# Minibinder variants against a bacterial GCN5-related N-acetyltransferase

Target sequence: MTSTWPKRLHIRPLTTADARDIADWRYGGDWSIYDSRPEDGLLQAADGYWAVTGAEDGSLVGFCCLGFDARVPGLVKAEGVEDLGVGMRPRFTGSGHGPAFAAAVVAFARAHSGKPRLRAVVQSWNTRSLRLFQSLGFVEDGVHVCVEGGREVEYTVLVCG

Starting binder sequence: SILREILNVYEPILKGMRLILRALRQLRAVLGEGNPEVNQAIKDIIKAYKAVRATYNEIPRLDRAEERALQ

The predicted pose of the binder on its target:
């Protein structure tokens, strides 16, 4: 994998090799709730997962998912709404790449989903990601609390469309 | 449709299976990667999850095909 951010992004179905790579990703501090677990067999294209890669070198810089796996526990499925989850490779986070990454994923999700609206959930402490989705037309549509690892985790629910 | 109501039953089951898998992997980390009973339990839950998830993924397709056939 290259250490530089690619000039252009390409989104394609997630492969088994991508899933193994993602399983080793580790985020620090409060971001560690996003750490991939070694769930290699559960991240696959059939379940709505997509790889975000550099268009020229094929480097895996992130992923997104559409549908069931993008819903946190207890969040109710909504008619006409596609749930969207995203993850960027840890080394690229906090380096100014969020806008390009999110714009590409949101554009892909709009084109691919077939549903009139998108929904994303972002942990409420993550103001950078909240502002990022809001800059792409998402608006707050409530708060969702669930228990993860023995802790209450508060999510801000964002909807666009 | 009644098939969409069935999907709503599947979702907590699938989420529960993922929680069980997480617990088994934590147990494996404590007991060691070579514990054969824990390794087998992990394989079994992954296999079961994939089977249930495949059914879950197919229900919306069958529902839409049935609606088109009734047009």
């Amino acid at each position: 994998m290259t250490s530089t951010w690619p000039k252009r992004l390409h989104i394609r179905p997630l492969t088994t090799a991508d899933a193994r790579d993602i399983a080793d990703w580790r985020y620090g501090g409060d971001w560690s709730i996003y750490d991939s677990r070694p769930e290699d067999g559960l991240l696959q294209a059939a379940d709505g997962y997509w790889a975000v890669t550099g268009a020229e070198d094929g480097s895996l810089v992130g992923f997104c998912c559409l549908g069931f796996d993008a819903r946190v526990p207890g969040l109710v499925k909504a008619e006409g709404v596609e749930d969207l989850g995203v993850g960027m490779r840890p080394r690229f986070t906090g380096s100014g790449h969020g806008p390009a990454f999110a714009a590409a994923v949101v554009a892909f999700a709009r084109a691919h989903s077939g549903k009139p609206r998108l929904r994303a959930v972002v942990q409420s402490w993550n103001t950078r990601s909240l502002r990022l989705f809001q800059s792409l037309g998402f608006v707050e549509d409530g708060v969702h609390v669930c228990v993860e690892g023995g802790r209450e985790v508060e999510y801000t629910v964002l909807v666009c469309g | 449709s009644i098939l969409r109501e069935i999907l709503n039953v599947y979702e907590p089951i699938l989420k529960g299976m993922r929680l069980i898998l997480r617990a088994l992997r934590q147990l494996r980390a404590v007991l060691g990667e070579g514990n054969p009973e824990v390794n087998q339990a992990i394989k079994d839950i992954i296999k079961a999850y994939k089977a249930v998830r495949a059914t879950y993924n197919e229900i919306p397709r069958l529902d839409r095909a049935e609606e088109r056939a009734l047009q």

All structures and outcomes here come from comparing computed models, and none is measured.

## K15->R and R53->Y

The starting design is the first incumbent, the best design so far. Its K15, on helix 1, hydrogen-bonds to the backbone of target F68 and R71. Its R53, on helix 2, forms salt bridges with target D47 and D69. True or false: K15->R with R53->Y leaves predicted binding about equal?

Prediction: False; the variant is expected to bind worse.

No reliable bound arrangement emerges. Losing the charge at position 53 is a plausible cause, but the substitutions cannot be judged separately.

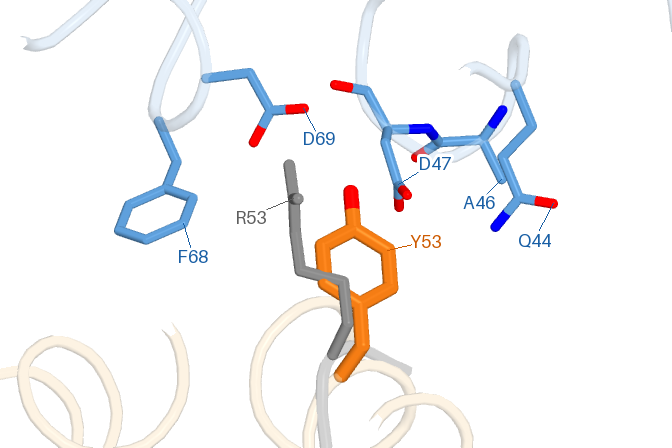
R53->Y is laid onto the earlier pose, with the old side chain gray, the new one orange and target residues, including D47, F68 and D69, blue. Dashes in these pictures mark polar contacts in a single prediction; some don't hold up in repeat predictions, and the text doesn't count them.

## R53->M

Besides its salt bridges, binder R53 hydrogen-bonds to the backbone of target D47 and rests against F68. Is R53->M expected to keep, gain or lose binding?

Prediction: It is likely to lose a great deal.

The binder's placement becomes uncertain. Methionine is long and flexible but uncharged, which suggests that nonpolar contact alone is inadequate beside the target's aspartates.

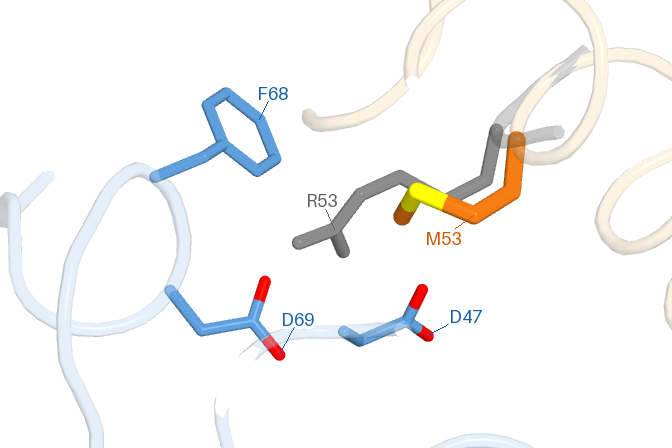
R53->M is overlaid on the earlier pose beside target D47, F68 and D69.

## R53->K

Lysine retains the positive charge that binder R53 presents to target D47 and D69. Does R53->K strengthen binding?

Prediction: No, modelled binding gets weaker.

The new contacts cannot be assigned with confidence. Charge alone seems insufficient, perhaps because arginine's broad guanidinium group offers a hydrogen-bond geometry that lysine's amine cannot reproduce.

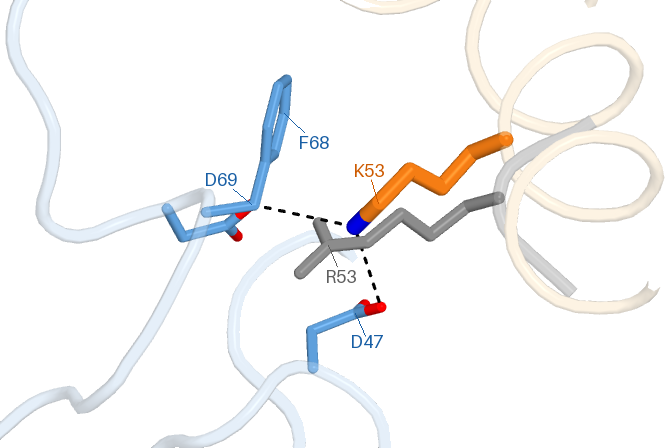
R53->K is shown with target D47, F68 and D69.

## R18->H and K50->Q

Binder R18, on helix 1, touches target L42 and forms a salt bridge with D69. Binder K50, on helix 2, lies against target G41. Is R18->H with K50->Q beneficial, detrimental or neutral?

Prediction: Detrimental.

The model does not settle on a docking position. Both substitutions reduce positive charge facing an acidic part of the target, and either could be responsible.

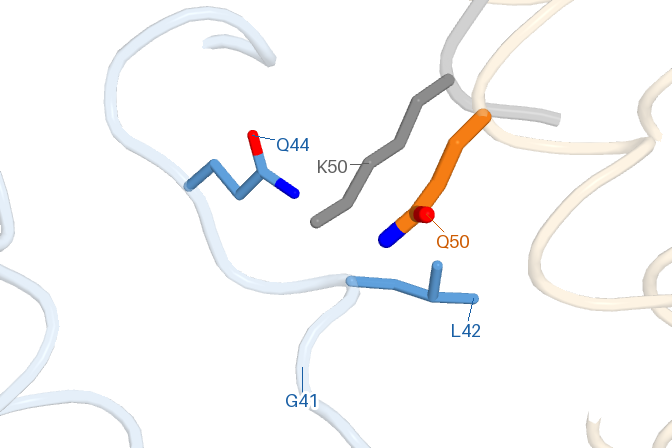
K50->Q appears beside target G41, L42 and Q44.

## L7->H

Binder L7, on helix 1, has no consistent contact with the target. True or false: the L7->H variant and the incumbent bind about equally in the model?

Prediction: False; computed binding is far worse.

The variant has no dependable placement, and direct contacts do not explain the loss. Leucine may support the binder's own helical structure better than histidine does.

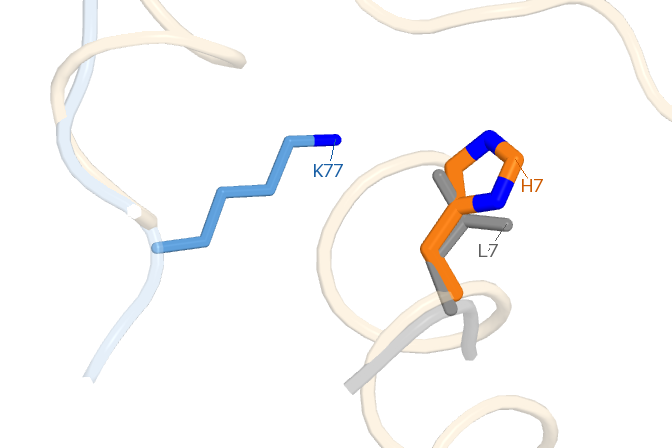
L7->H is superimposed on the earlier pose, with target K77 drawn.

## R25->L and R53->K

Binder R25, on helix 1, rests against target loop residue E39, while binder R53 pairs with target D47 and D69. Should we expect R25->L with R53->K to keep, gain or lose binding?

Prediction: A loss is likely.

The bound geometry is unclear. R53->K is already unfavorable alone, so this shows only that R25->L fails to rescue it.

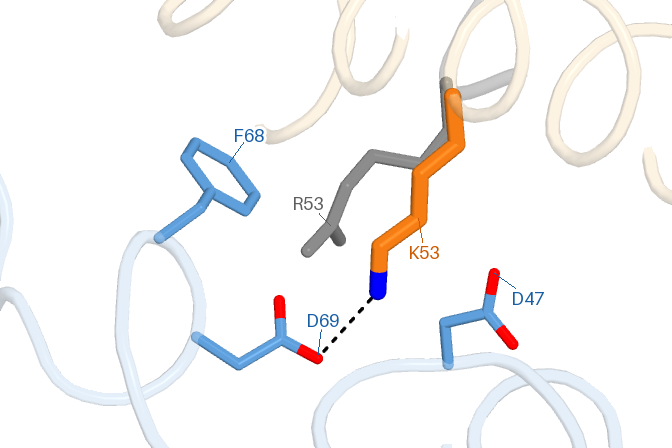
R53->K is drawn among target D47, F68 and D69.

## R18->D

This substitution reverses the charge of binder R18, which contacts target L42 and D69. Does R18->D strengthen binding?

Prediction: No, binding is expected to be much weaker.

No trustworthy arrangement is found. Aspartate probably replaces attraction to target D69 with repulsion, and it offers little nonpolar surface to L42.

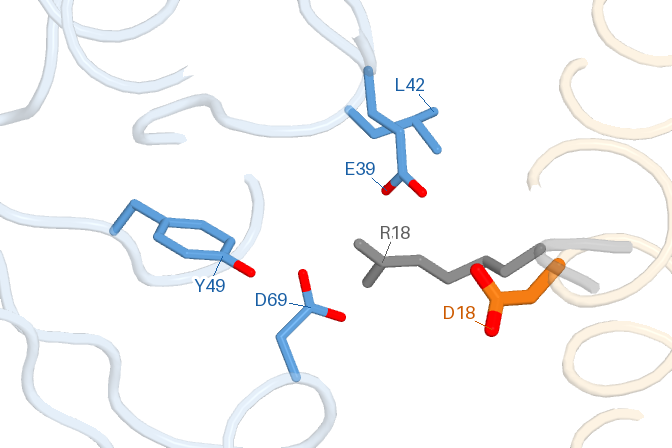
R18->D is laid onto the earlier pose near target E39, L42, Y49 and D69.

## K50->H

Binder K50 touches target G41 without forming a salt bridge. Which label fits K50->H: beneficial, detrimental or neutral?

Prediction: Detrimental.

Where the histidine sits relative to the target is uncertain. A flexible, positive lysine may suit the neighborhood of target E39 and D40 better than a mostly neutral ring.

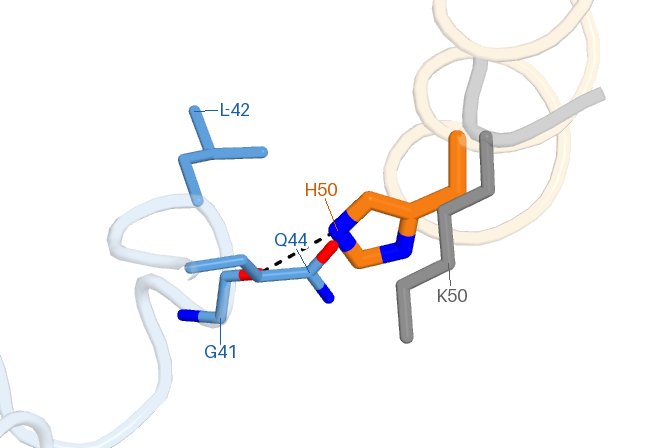
K50->H is shown with target G41, L42 and Q44.

## R18->N

R18->N puts a neutral amide where the binder's arginine meets target L42 and D69. True or false: predicted binding stays about equal to the incumbent's?

Prediction: False; the variant is modelled as binding worse.

Its placement is unresolved. The loss is milder than with aspartate, consistent with removing a salt bridge without adding repulsion. The starting design remains the incumbent.

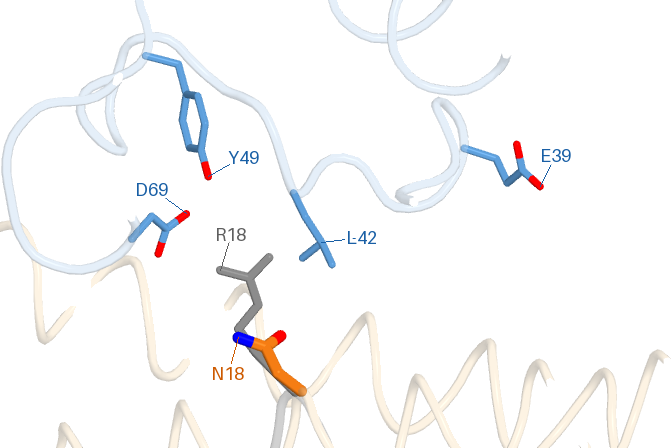
R18->N appears with target E39, L42, Y49 and D69.

## P60->N

Binder P60 lies within helix 2 and makes no lasting target contact. Would you expect P60->N to keep, gain or lose binding?

Prediction: A large gain is likely, and this variant becomes the incumbent.

Binder N60 hydrogen-bonds to target K77. Binder R64 now reaches target E82 through a salt bridge and the S113 backbone through a hydrogen bond, though it also approaches the positive K115. Proline lacks the backbone NH that helices rely on, so removing it may help this stretch lie against the target.

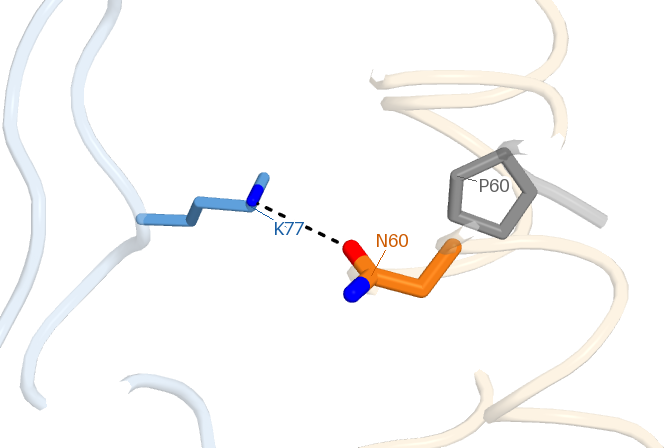
P60->N is shown beside target K77.

## Y56->V

In the new incumbent, Y56 on helix 2 presses against target F68 and hydrogen-bonds to R71. Does Y56->V strengthen binding?

Prediction: No, computed binding weakens sharply.

The complex becomes poorly defined. Valine has no hydroxyl, is probably too short to cover target F68, and is generally less comfortable in a helix.

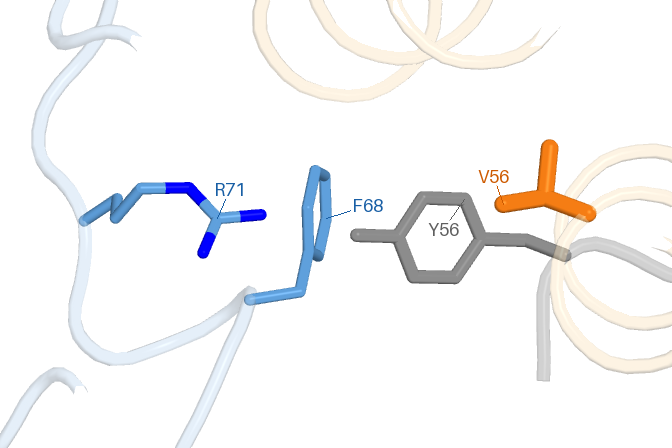
Y56->V is drawn with target F68 and R71.

## R53->K with N60 in place

The incumbent's R53 still contacts target D47, F68 and D69, including the D47 backbone. Is R53->K beneficial, detrimental or neutral in this setting?

Prediction: Strongly detrimental.

Binder K53 keeps the salt bridges and the contact with target F68 but loses the backbone hydrogen bond. Binder R25 and I46 gain contacts with target D40, while hydrogen bonds from binder R25 to target P38 and binder N60 to target K77 disappear. Arginine's geometry again appears to matter beyond its charge.

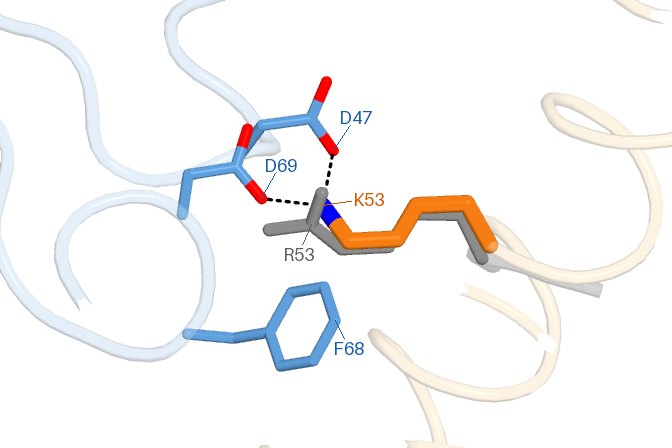
R53->K is pictured beside target D47, F68 and D69.

## E11->N

Binder E11, on helix 1, lies against target F68 and forms a salt bridge with R71. True or false: E11->N leaves modelled binding about the same?

Prediction: False; the variant is expected to bind far worse.

It cannot be placed reliably. Shorter and uncharged, asparagine cannot form the salt bridge and may also cover less of target F68.

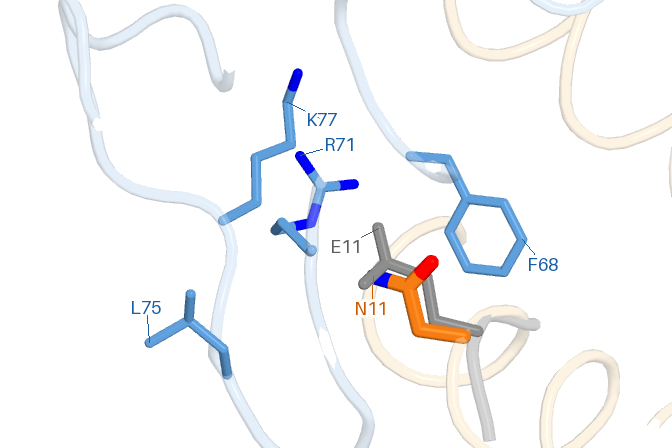
E11->N is overlaid on the earlier pose with target F68, R71, L75 and K77.

## R4->E and N60->H

Binder R4, early in helix 1, hydrogen-bonds to the backbone of target K77, the residue that binder N60 also engages. Is R4->E with N60->H expected to keep, gain or lose binding?

Prediction: It is likely to lose binding.

Neither new residue holds a consistent target contact. Binder E11 gains a salt bridge with target K77, but the links from binder R25, Y56 and R64 to target P38, R71 and E82, respectively, are lost. Either substitution could have loosened the fit.

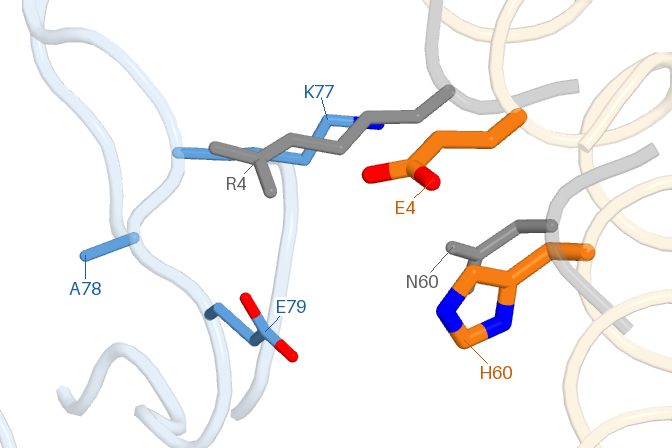
R4->E and N60->H are shown with target K77, A78 and E79.

## R68->Y

Binder R68, near the end of helix 2, has no regular partner on the target. Does R68->Y strengthen binding?

Prediction: No, modelled binding stays about the same, and the incumbent keeps R68.

Tyrosine finds no regular partner either, which probably explains the tolerance. A salt bridge appears between binder R25 and target D40 without a clear benefit.

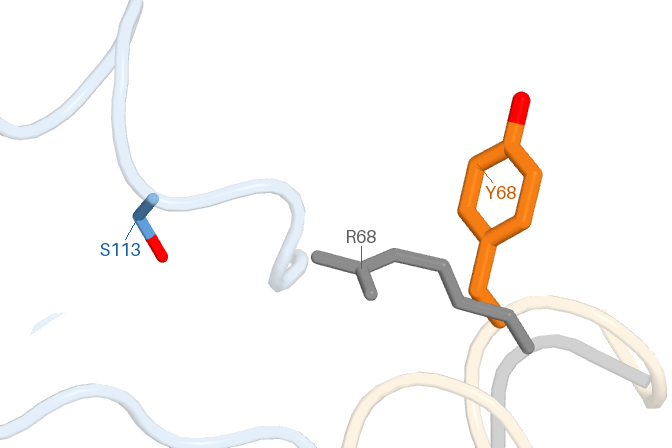
R68->Y is drawn with target S113.

## K15->F and L70->R

Binder K15 touches target F68 and hydrogen-bonds to the R71 backbone. Binder L70, at the end of helix 2, makes no sustained contact. Is K15->F with L70->R beneficial, detrimental or neutral?

Prediction: Beneficial, and both substitutions join N60 in the incumbent.

Binder F15 nestles against target F68, R71, V72 and P73, while binder R70 forms a salt bridge with target E79. Binder R25 and R28 also pair with target D40 and E39, respectively. Broader nonpolar contact and added charge pairing may both help, but their shares are unknown.

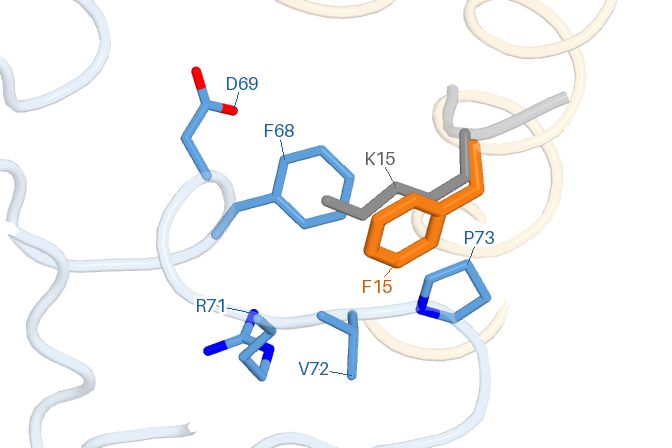
K15->F appears with target F68, D69, R71, V72 and P73.

## F15->D

F15->D replaces the binder ring that meets target F68, R71, V72 and P73 with a small acid. True or false: the variant and the incumbent have about equal predicted binding?

Prediction: False; the variant's computed binding is worse.

The binder shifts. Its D15 still touches target F68 and P73 and hydrogen-bonds to the G74 backbone, but leaves R71 and V72. Binder Y56 also loses its hydrogen bond to target R71. This largely nonpolar patch seems to prefer a ring to a carboxylate, and F15 stays.

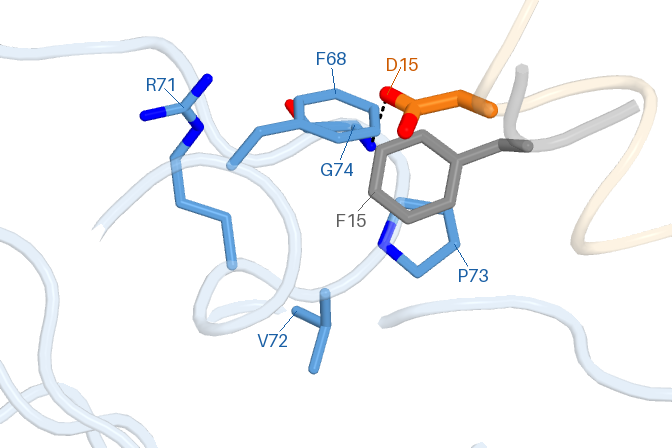
F15->D is shown with target F68, R71, V72, P73 and G74.

## R64->D

Binder R64, on helix 2, engages target E82 and the S113 backbone while lying near the like-charged K115. Should R64->D be expected to keep, gain or lose binding?

Prediction: A gain is likely, and the variant becomes the incumbent.

Binder D64 forms salt bridges with target K77 and K115. Turning repulsion into attraction apparently outweighs losing arginine's contacts, along with those of binder F15 with target R71 and binder I46 with target D40.

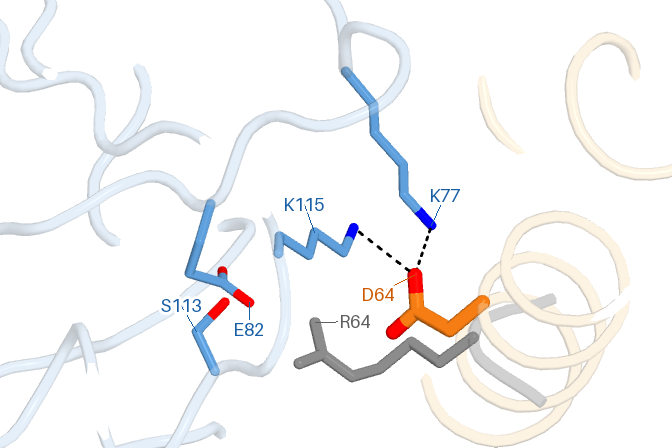
R64->D is drawn with target K77, E82, S113 and K115.

## P60->N, K15->F, L70->R and R64->D together

The best design overall carries these substitutions and is predicted to bind far better than the start, with a confidently modelled interface.

Final sequence: SILREILNVYEPILFGMRLILRALRQLRAVLGEGNPEVNQAIKDIIKAYKAVRATYNEINRLDDAEERARQ

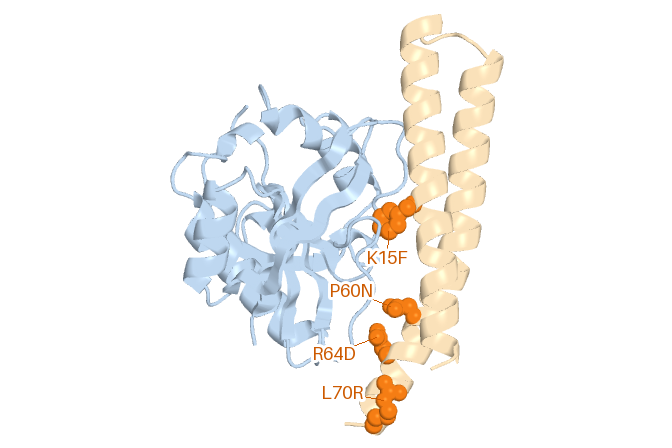
The final complex shows the target in pale blue and the binder in pale orange, with side chains that differ from the start as orange spheres.

## What this target wants from a binder

The predictions favor surrounding target F68 with binder E11, L14, F15, R53 and Y56. Aromatic side chains suit binder positions 15 and 56, while E11's charge and Y56's hydroxyl engage target R71.

Facing target D47 and D69, they favor arginine at binder position 53, with another at 18 reaching D69. Binder K50 is worth retaining, and binder L21 and Y49 supply nonpolar contact with target L42.

Farther along helix 2, they favor asparagine over proline at position 60 and an acid at 64, which joins binder D63 and E67 around target K77 and K115. Binder R4 and R70 complement target E79, although neither is tested alone.

The predictions discourage replacing binder R53, even with lysine, putting aspartate at 15 or 18, and trading E11 or Y56 for a smaller side chain. They also favor keeping binder L7, which appears to matter despite having no consistent target contact.